# Editing a nanobody against a DUF1330 protein

The target, a DUF1330 domain-containing protein from Novosphingobium: MASYVLSMMNKHDLAKYGEYMAQGFVSLEGLPFEVVVGENLETLEGTAPGSSVVLMKFPDKDAAMKWYRSEAYQKAIPIRHQAAETIFAVHFTDDQ

The starting nanobody, numbered sequentially along its chain: EVQLVESGGGLVQAGGSLRLSCVASGITLSKNTLAWYRQPPGNERDWVATIFRDLIAYADSVKGRFTVSRDNAKNTLYLQMNSLEPEDTATYYCWDARKDIWGQGTLVTVSS

Structure prediction before any mutation:
Amino acid sequence: MASYVLSMMNKHDLAKYGEYMAQGFVSLEGLPFEVVVGENLETLEGTAPGSSVVLMKFPDKDAAMKWYRSEAYQKAIPIRHQAAETIFAVHFTDDQ
Amino acid sequence: EVQLVESGGGLVQAGGSLRLSCVASGITLSKNTLAWYRQPPGNERDWVATIFRDLIAYADSVKGRFTVSRDNAKNTLYLQMNSLEPEDTATYYCWDARKDIWGQGTLVTVSS
């Protein structure tokens, strides 16, 4: 049963966000994952509270949490917080 | 030993194109996270683009004009720069994020 991490954010320091992305990718080296990145969102209904969305897919919850809680990713999180306002970051499964 | 060597810089007129190369030794580029940065004269380094596997991200200021690619057989990272503007004048650096290793840089000067 696949696990997903969905986040939405507003970037306010693109240079710093580039640094975050590099460290985030380092934390994913050698791991099985898929990712979809959406930027410049077009609102179809309601109000989108952020302008960037990231959806990550992992083989299972253990893989997703091991990545999220890894030393490498945890070091990247403060950089993301310097670069962007996190609207939300959530984990879910595809309803096993 | 990991080394990154940039080349391909030079003087070009506004609207022109250049292709930069970053040749790597001691790492396998297809498995690592690599980035291009640039440092305009008298300013701090700015992020240009990052590549990991088939995922590429660009700074807004270069999106649509710059393209990152990789030749795994030559262990070389490329930056194709089109529609160059005087504001693109900078020393361009290749960076390996895991090892935190920078190349020595290659100067690009865009004249009006």
């Amino acid at each position: 049963m696949a696990s997903y991490v969905l986040s939405m954010m507003n970037k306010h320091d693109l240079a710093k966000y580039g640094e975050y992305m590099a460290q985030g990718f380092v934390s994913l080296e050698g791991l099985p994952f898929e990712v979809v990145v959406g930027e410049n969102l077009e609102t179809l209904e309601g109000t989108a509270p952020g302008s960037s969305v990231v959806l990550m897919k992992f083989p299972d919850k253990d893989a997703a949490m091991k990545w999220y809680r890894s030393e490498a990713y945890q070091k990247a999180i403060p950089i993301r917080h310097q670069a962007a306002e996190t609207i939300f970051a959530v984990h879910f499964t595809d309803d096993q | 030993e990991v080394q990154l060597v940039e080349s391909g810089g030079g003087l070009v007129q506004a609207g022109g194109s250049l292709r930069l190369s970053c040749v790597a030794s001691g790492i396998t580029l297809s498995k690592n996270t690599l980035a291009w940065y640039r440092q305009p004269p008298g300013n701090e380094r700015d992020w240009v683009a990052t590549i990991f596997r088939d995922l590429i991200a660009y700074a807004d200021s270069v999106k649509g004009r710059f393209t990152v690619s990789r030749d795994n057989a030559k262990n070389t990272l490329y930056l194709q720069m089109n529609s160059l503007e005087p504001e693109d004048t900078a020393t361009y650096y290749c960076w390996d994020a895991r090892k935190d290793i920078w190349g020595q840089g290659t100067l690009v000067t865009v004249s009006s």

The site comprised helical target residues from Leu14 to Leu28, loop residues Glu29 to Phe33 and Glu39, and strand residues Lys11, Val35 and Val37. All structures and binding outcomes here were computed, not measured. The parent sequence means the best design at each point.

## 1. T50S and F52V

In the binder's CDR2, Thr50 lay against target Ala22 and Phe25, and Phe52 against Phe25, Leu28, Glu29 and Phe33. Computationally, the candidate carrying T50S and F52V bound far less favorably than the parent sequence. No reliable pose emerged. Both edits removed nonpolar surface, and either may have been responsible.

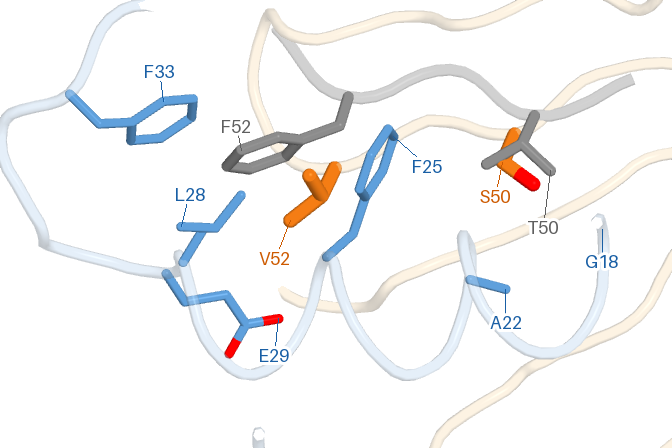
T50S and F52V near target Ala22, Phe25 and Phe33, with old side chains gray, new ones orange and target residues blue. Here and below, any dashes link polar atoms that lie close in one sampled model; a bond that most other predictions lack is treated as absent in the text.

## 2. T50N

This edit changed only Thr50, the neighbor of target Ala22 and Phe25. The T50N variant was predicted to bind worse. Its placement was uncertain, but a polar amide plausibly suited this nonpolar patch less than threonine's methyl group.

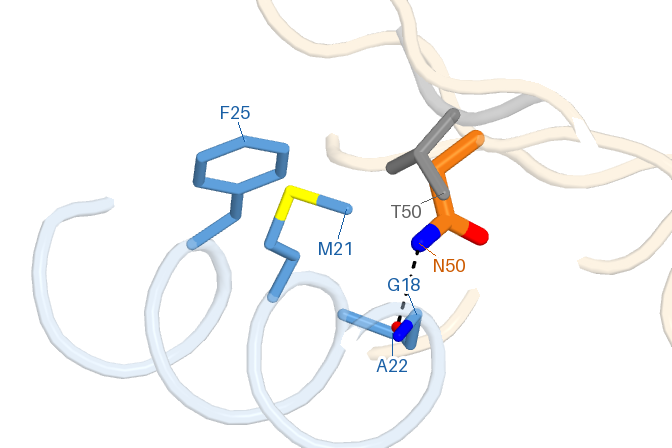
T50N near target Met21, Ala22 and Phe25.

## 3. T33H and A97V

Binder Thr33, in CDR1, touched target Ala22 and Phe25 and hydrogen-bonded to Glu29, while Ala97, in CDR3, rested on Ala22. Once T33H and A97V were made, the modelled interaction was severely undermined. The complex was poorly defined, and either larger side chain could have crowded the helix.

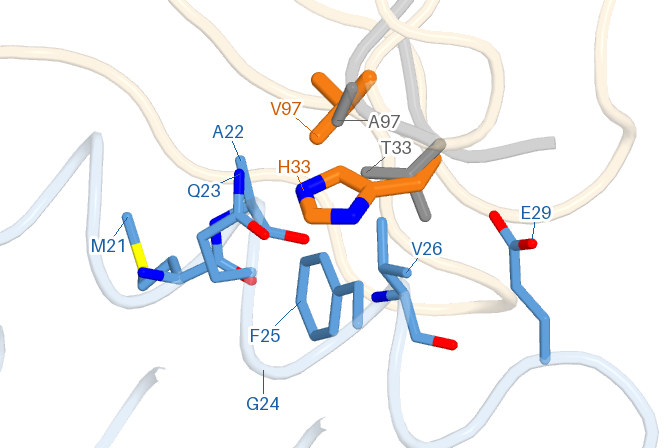
T33H and A97V laid onto the parent's pose, near target Ala22, Phe25 and Glu29.

## 4. R53T

Arg53, in the binder's CDR2, leaned on target Phe33. With R53T, predicted binding went down sharply. No dependable pose resulted; threonine may have been too short to cover the aromatic ring.

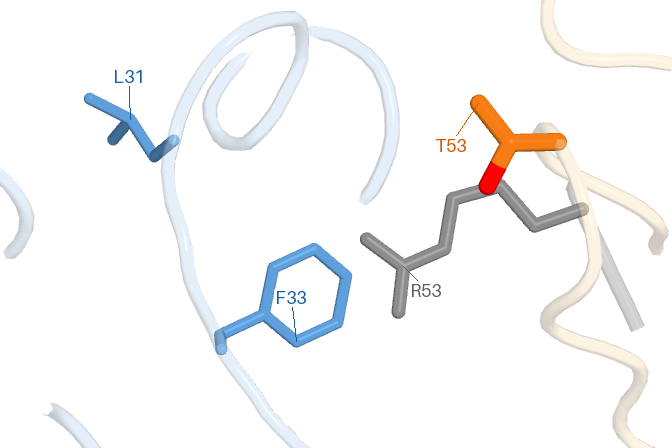
R53T near target Leu31 and Phe33.

## 5. T33M and R53M

Methionine replaced both Thr33, which hydrogen-bonded to target Glu29, and Arg53, which touched target Phe33. The prediction for T33M with R53M: a much worse binder. Docking was unresolved. Both side chains lost their hydrogen-bond donors, though neither edit could be blamed individually.

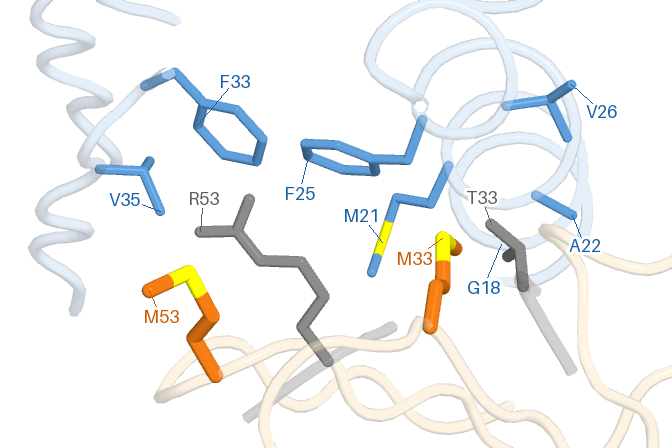
T33M and R53M near target Ala22, Phe25 and Phe33.

## 6. R53P and A57P

In CDR2, Arg53 contacted target Phe33 and Ala57 contacted target Met21. Computationally, the candidate with R53P and A57P compared very unfavorably with the parent sequence. It had no trustworthy pose. Proline restricts the backbone and lacks an amide hydrogen, so either edit might have distorted this region.

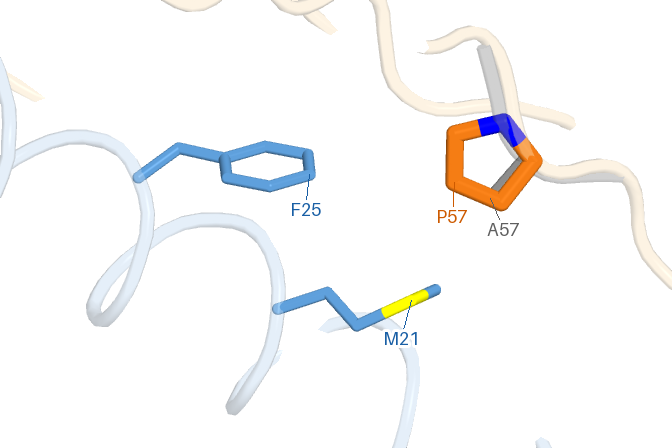
A57P laid onto the parent's pose, near target Met21 and Phe25.

## 7. R53E

This edit reversed the charge of Arg53, beside target Phe33. The R53E variant was expected to bind the target worse, and its position remained unclear. Since neutral threonine had fared worse still, charge repulsion alone seemed a poor explanation. Arginine's reach and flat guanidinium group may have mattered more.

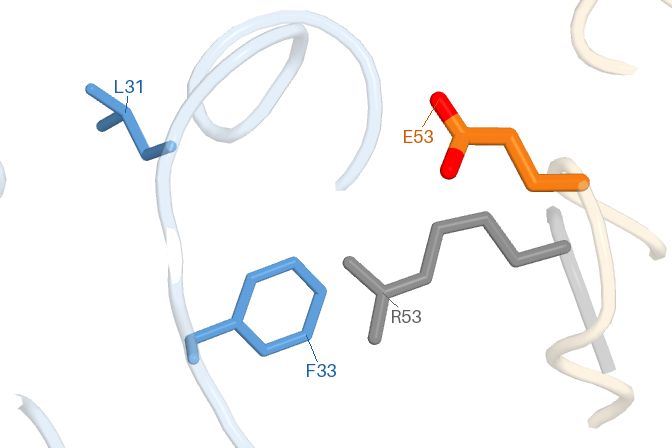
R53E near target Leu31 and Phe33.

## 8. A97T

Binder Ala97 met target Ala22 with just a methyl group. Once A97T was made, the computed interaction was greatly weakened. No convincing pose was found, and the likely problem was too little room for a branched side chain.

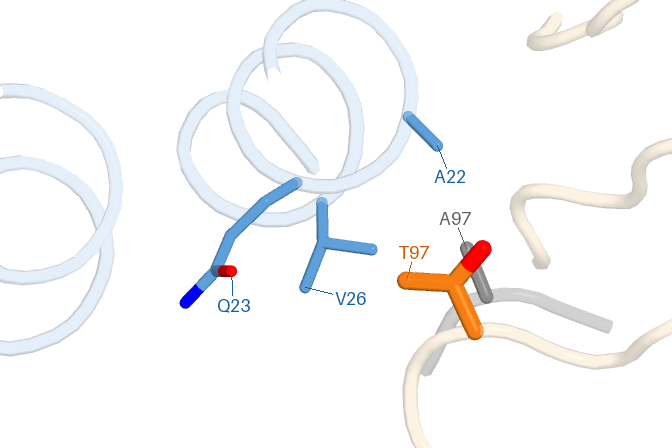
A97T near target Ala22, Gln23 and Val26.

## 9. F52L and R98G

Binder Phe52 touched target Phe25, Leu28, Glu29 and Phe33. Arg98, in CDR3, contacted Val26 and Glu29, hydrogen-bonding to the former's backbone and forming a salt bridge with the latter. With F52L and R98G, predicted binding went up greatly, and this candidate became the parent sequence.

Leu52 kept phenylalanine's partners, whereas Gly98 only grazed Val26. Binder Arg53 gained a hydrogen bond to the backbone of target Phe33, and binder Thr33 left Ala22. Perhaps CDR2 settled better, but the contacts did not show which edit helped.

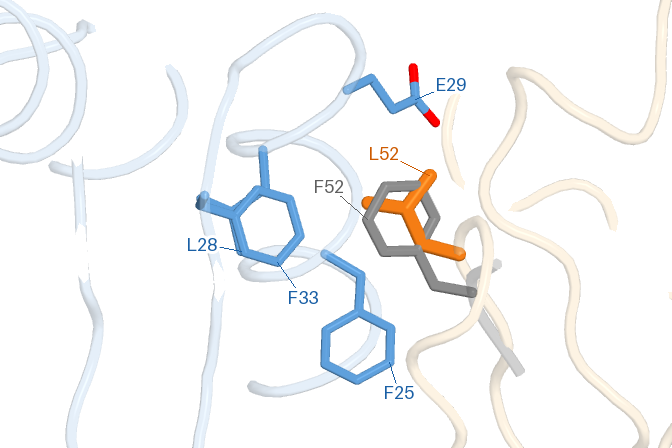
F52L among target Phe25, Leu28, Glu29 and Phe33.

## 10. L55W

Leu55, in the binder's CDR2, sat against target Phe25, Phe33 and Val35. The computed verdict on L55W: a better binder, and the new parent sequence. Trp55 kept those partners and also reached target Met21, Leu28, Val37 and Val54. Its broad ring probably buried more of this hydrophobic surface between helix and strands.

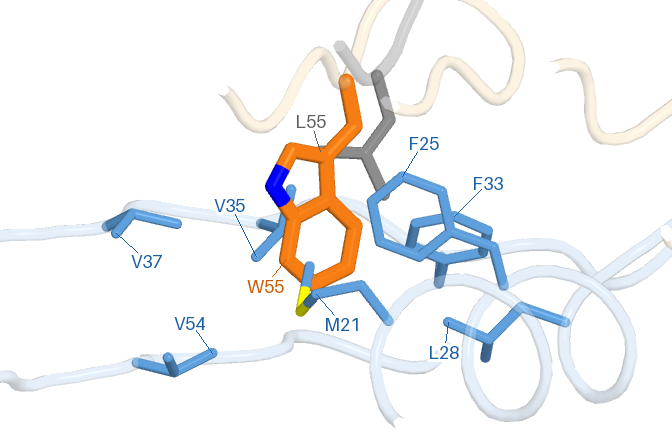
L55W among target Met21, Phe25, Leu28, Phe33, Val35, Val37 and Val54.

## 11. A97M

Binder Ala97 still rested on target Ala22. Computationally, the candidate carrying A97M bound far less favorably than the parent sequence. It could not be placed reliably. That flexible, nonpolar methionine fared poorly, like threonine, suggested a limit on size.

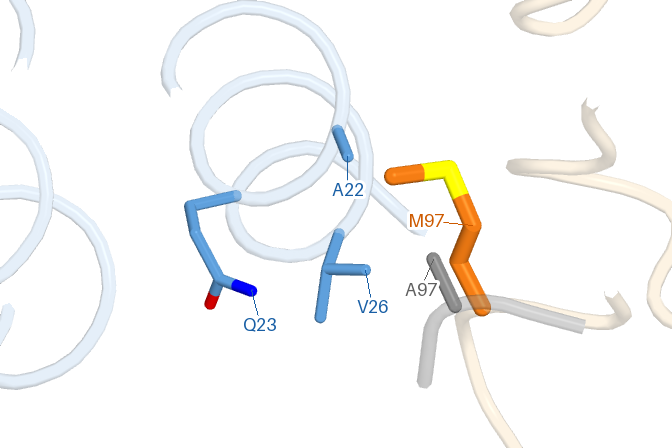
A97M laid onto the parent's pose, near target Ala22, Gln23 and Val26.

## 12. W55V and A97F

Binder Trp55 covered the hydrophobic patch around target Phe25 and Phe33, and Ala97 touched Ala22. The variant with W55V and A97F was predicted to bind much worse, with no settled pose. Earlier results made crowding at position 97 a plausible cause, leaving valine's effect unknown.

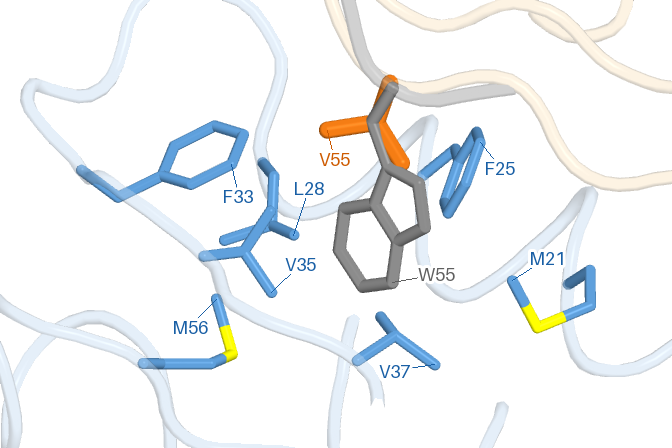
W55V laid onto the parent's pose, near target Phe25, Phe33 and Val35.

## 13. K31R and I51L

Binder Lys31, in CDR1, only brushed target Glu29, as Ile51, in CDR2, did Phe25. Once K31R and I51L were made, the modelled interaction was badly undermined. The pose was uncertain, and such slight contacts did not explain so large a loss from conservative edits.

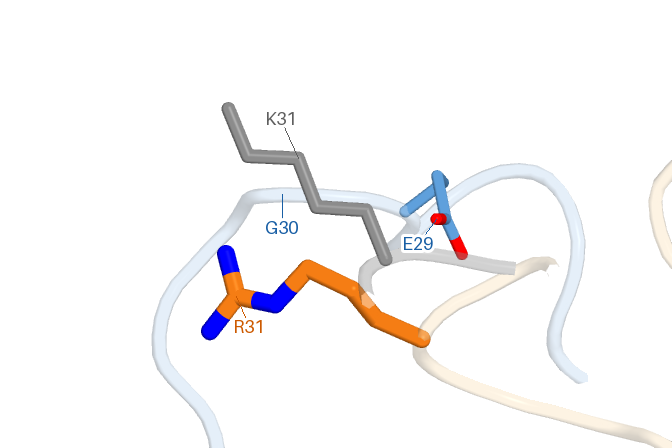
K31R near target Glu29 and Gly30.

## 14. R53Y and A97L

Binder Arg53 now lay on target Phe33 and hydrogen-bonded to the backbone of Leu31 and Phe33, while Ala97 touched Ala22. With R53Y and A97L, expected binding fell steeply. No credible pose remained. Tyrosine could hardly reproduce arginine's hydrogen bonding, and leucine added bulk; either might have sufficed.

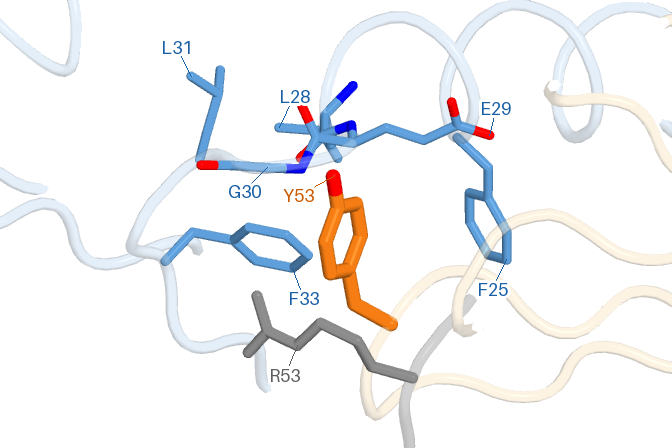
R53Y laid onto the parent's pose, near target Leu31 and Phe33.

## 15. W55A and G98K

Binder Trp55 spanned the patch from target Met21 to the strand valines, while Gly98 scarcely reached Val26. The prediction for W55A with G98K: a better binder, carried forward as the parent sequence.

Ala55 retained only Phe25 and Phe33, but Lys98 lay against Val26 and restored a salt bridge to Glu29. In the framework, Asp60 left target Leu14 and formed a salt bridge with Lys11, while Lys63 traded its salt bridge with target Glu39 for simple contact. The new charge pairs may have outweighed the lost packing, although neither edit was tested alone.

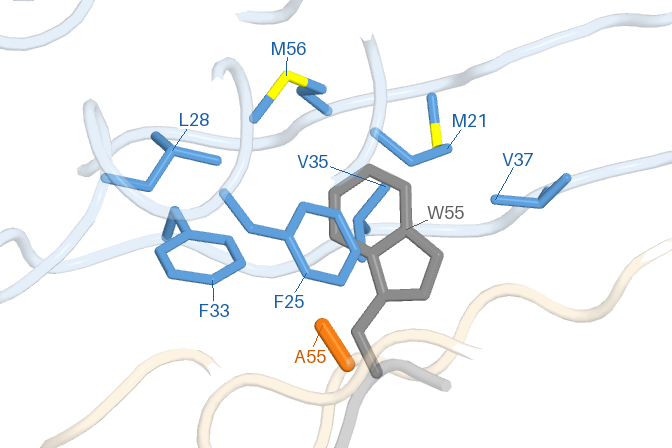
W55A near target Phe25, Phe33 and Val35.

## 16. L52S

Binder Leu52 nestled among target Phe25, Leu28, Glu29 and Phe33. Computationally, the L52S candidate bound far less favorably than the parent sequence. Its pose was indeterminate; small, polar serine probably left this largely hydrophobic hollow unfilled.

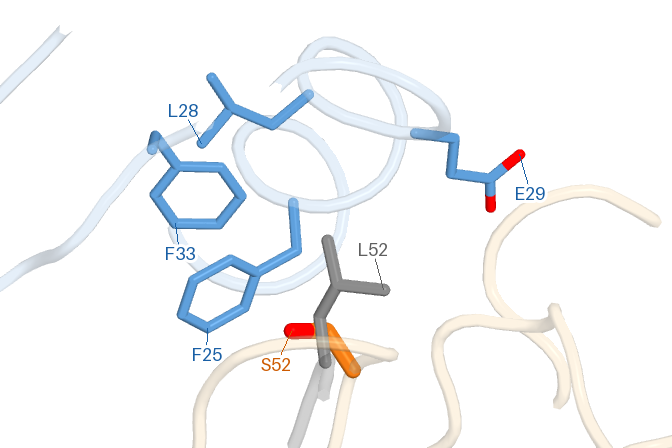
L52S among target Phe25, Leu28, Glu29 and Phe33.

## What the target wants

Candidate 15 was the best overall. It differed from the start by F52L, L55A and R98K, and had far better predicted binding and a confidently modelled interface.

Its sequence: EVQLVESGGGLVQAGGSLRLSCVASGITLSKNTLAWYRQPPGNERDWVATILRDAIAYADSVKGRFTVSRDNAKNTLYLQMNSLEPEDTATYYCWDAKKDIWGQGTLVTVSS

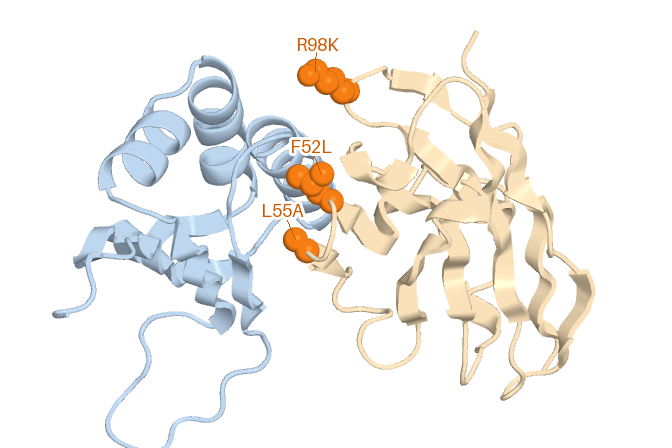
The whole final complex, with the target pale blue, the binder pale orange and side chains that differ from the start as orange spheres.

The predictions favored nonpolar coverage of target Phe25, Leu28 and Phe33, with leucine at binder position 52 and Thr50 alongside. Position 55 was more permissive: tryptophan improved on leucine, yet alanine served when paired with Lys98. Binder Trp47, Ala57 and Trp95 completed the packing along the helix.

For polar contacts, they favored Arg53 against the target loop's backbone, and Thr33 and Lys98 beside target Glu29, although a salt bridge from position 98 was not essential.

They argued against enlarging Ala97, replacing Arg53, or putting asparagine at 50 or serine at 52. Changes to binder Lys31, Thr33, Ile51 and Ala57 fared poorly too, but were only tried in pairs, so their individual costs remained unknown.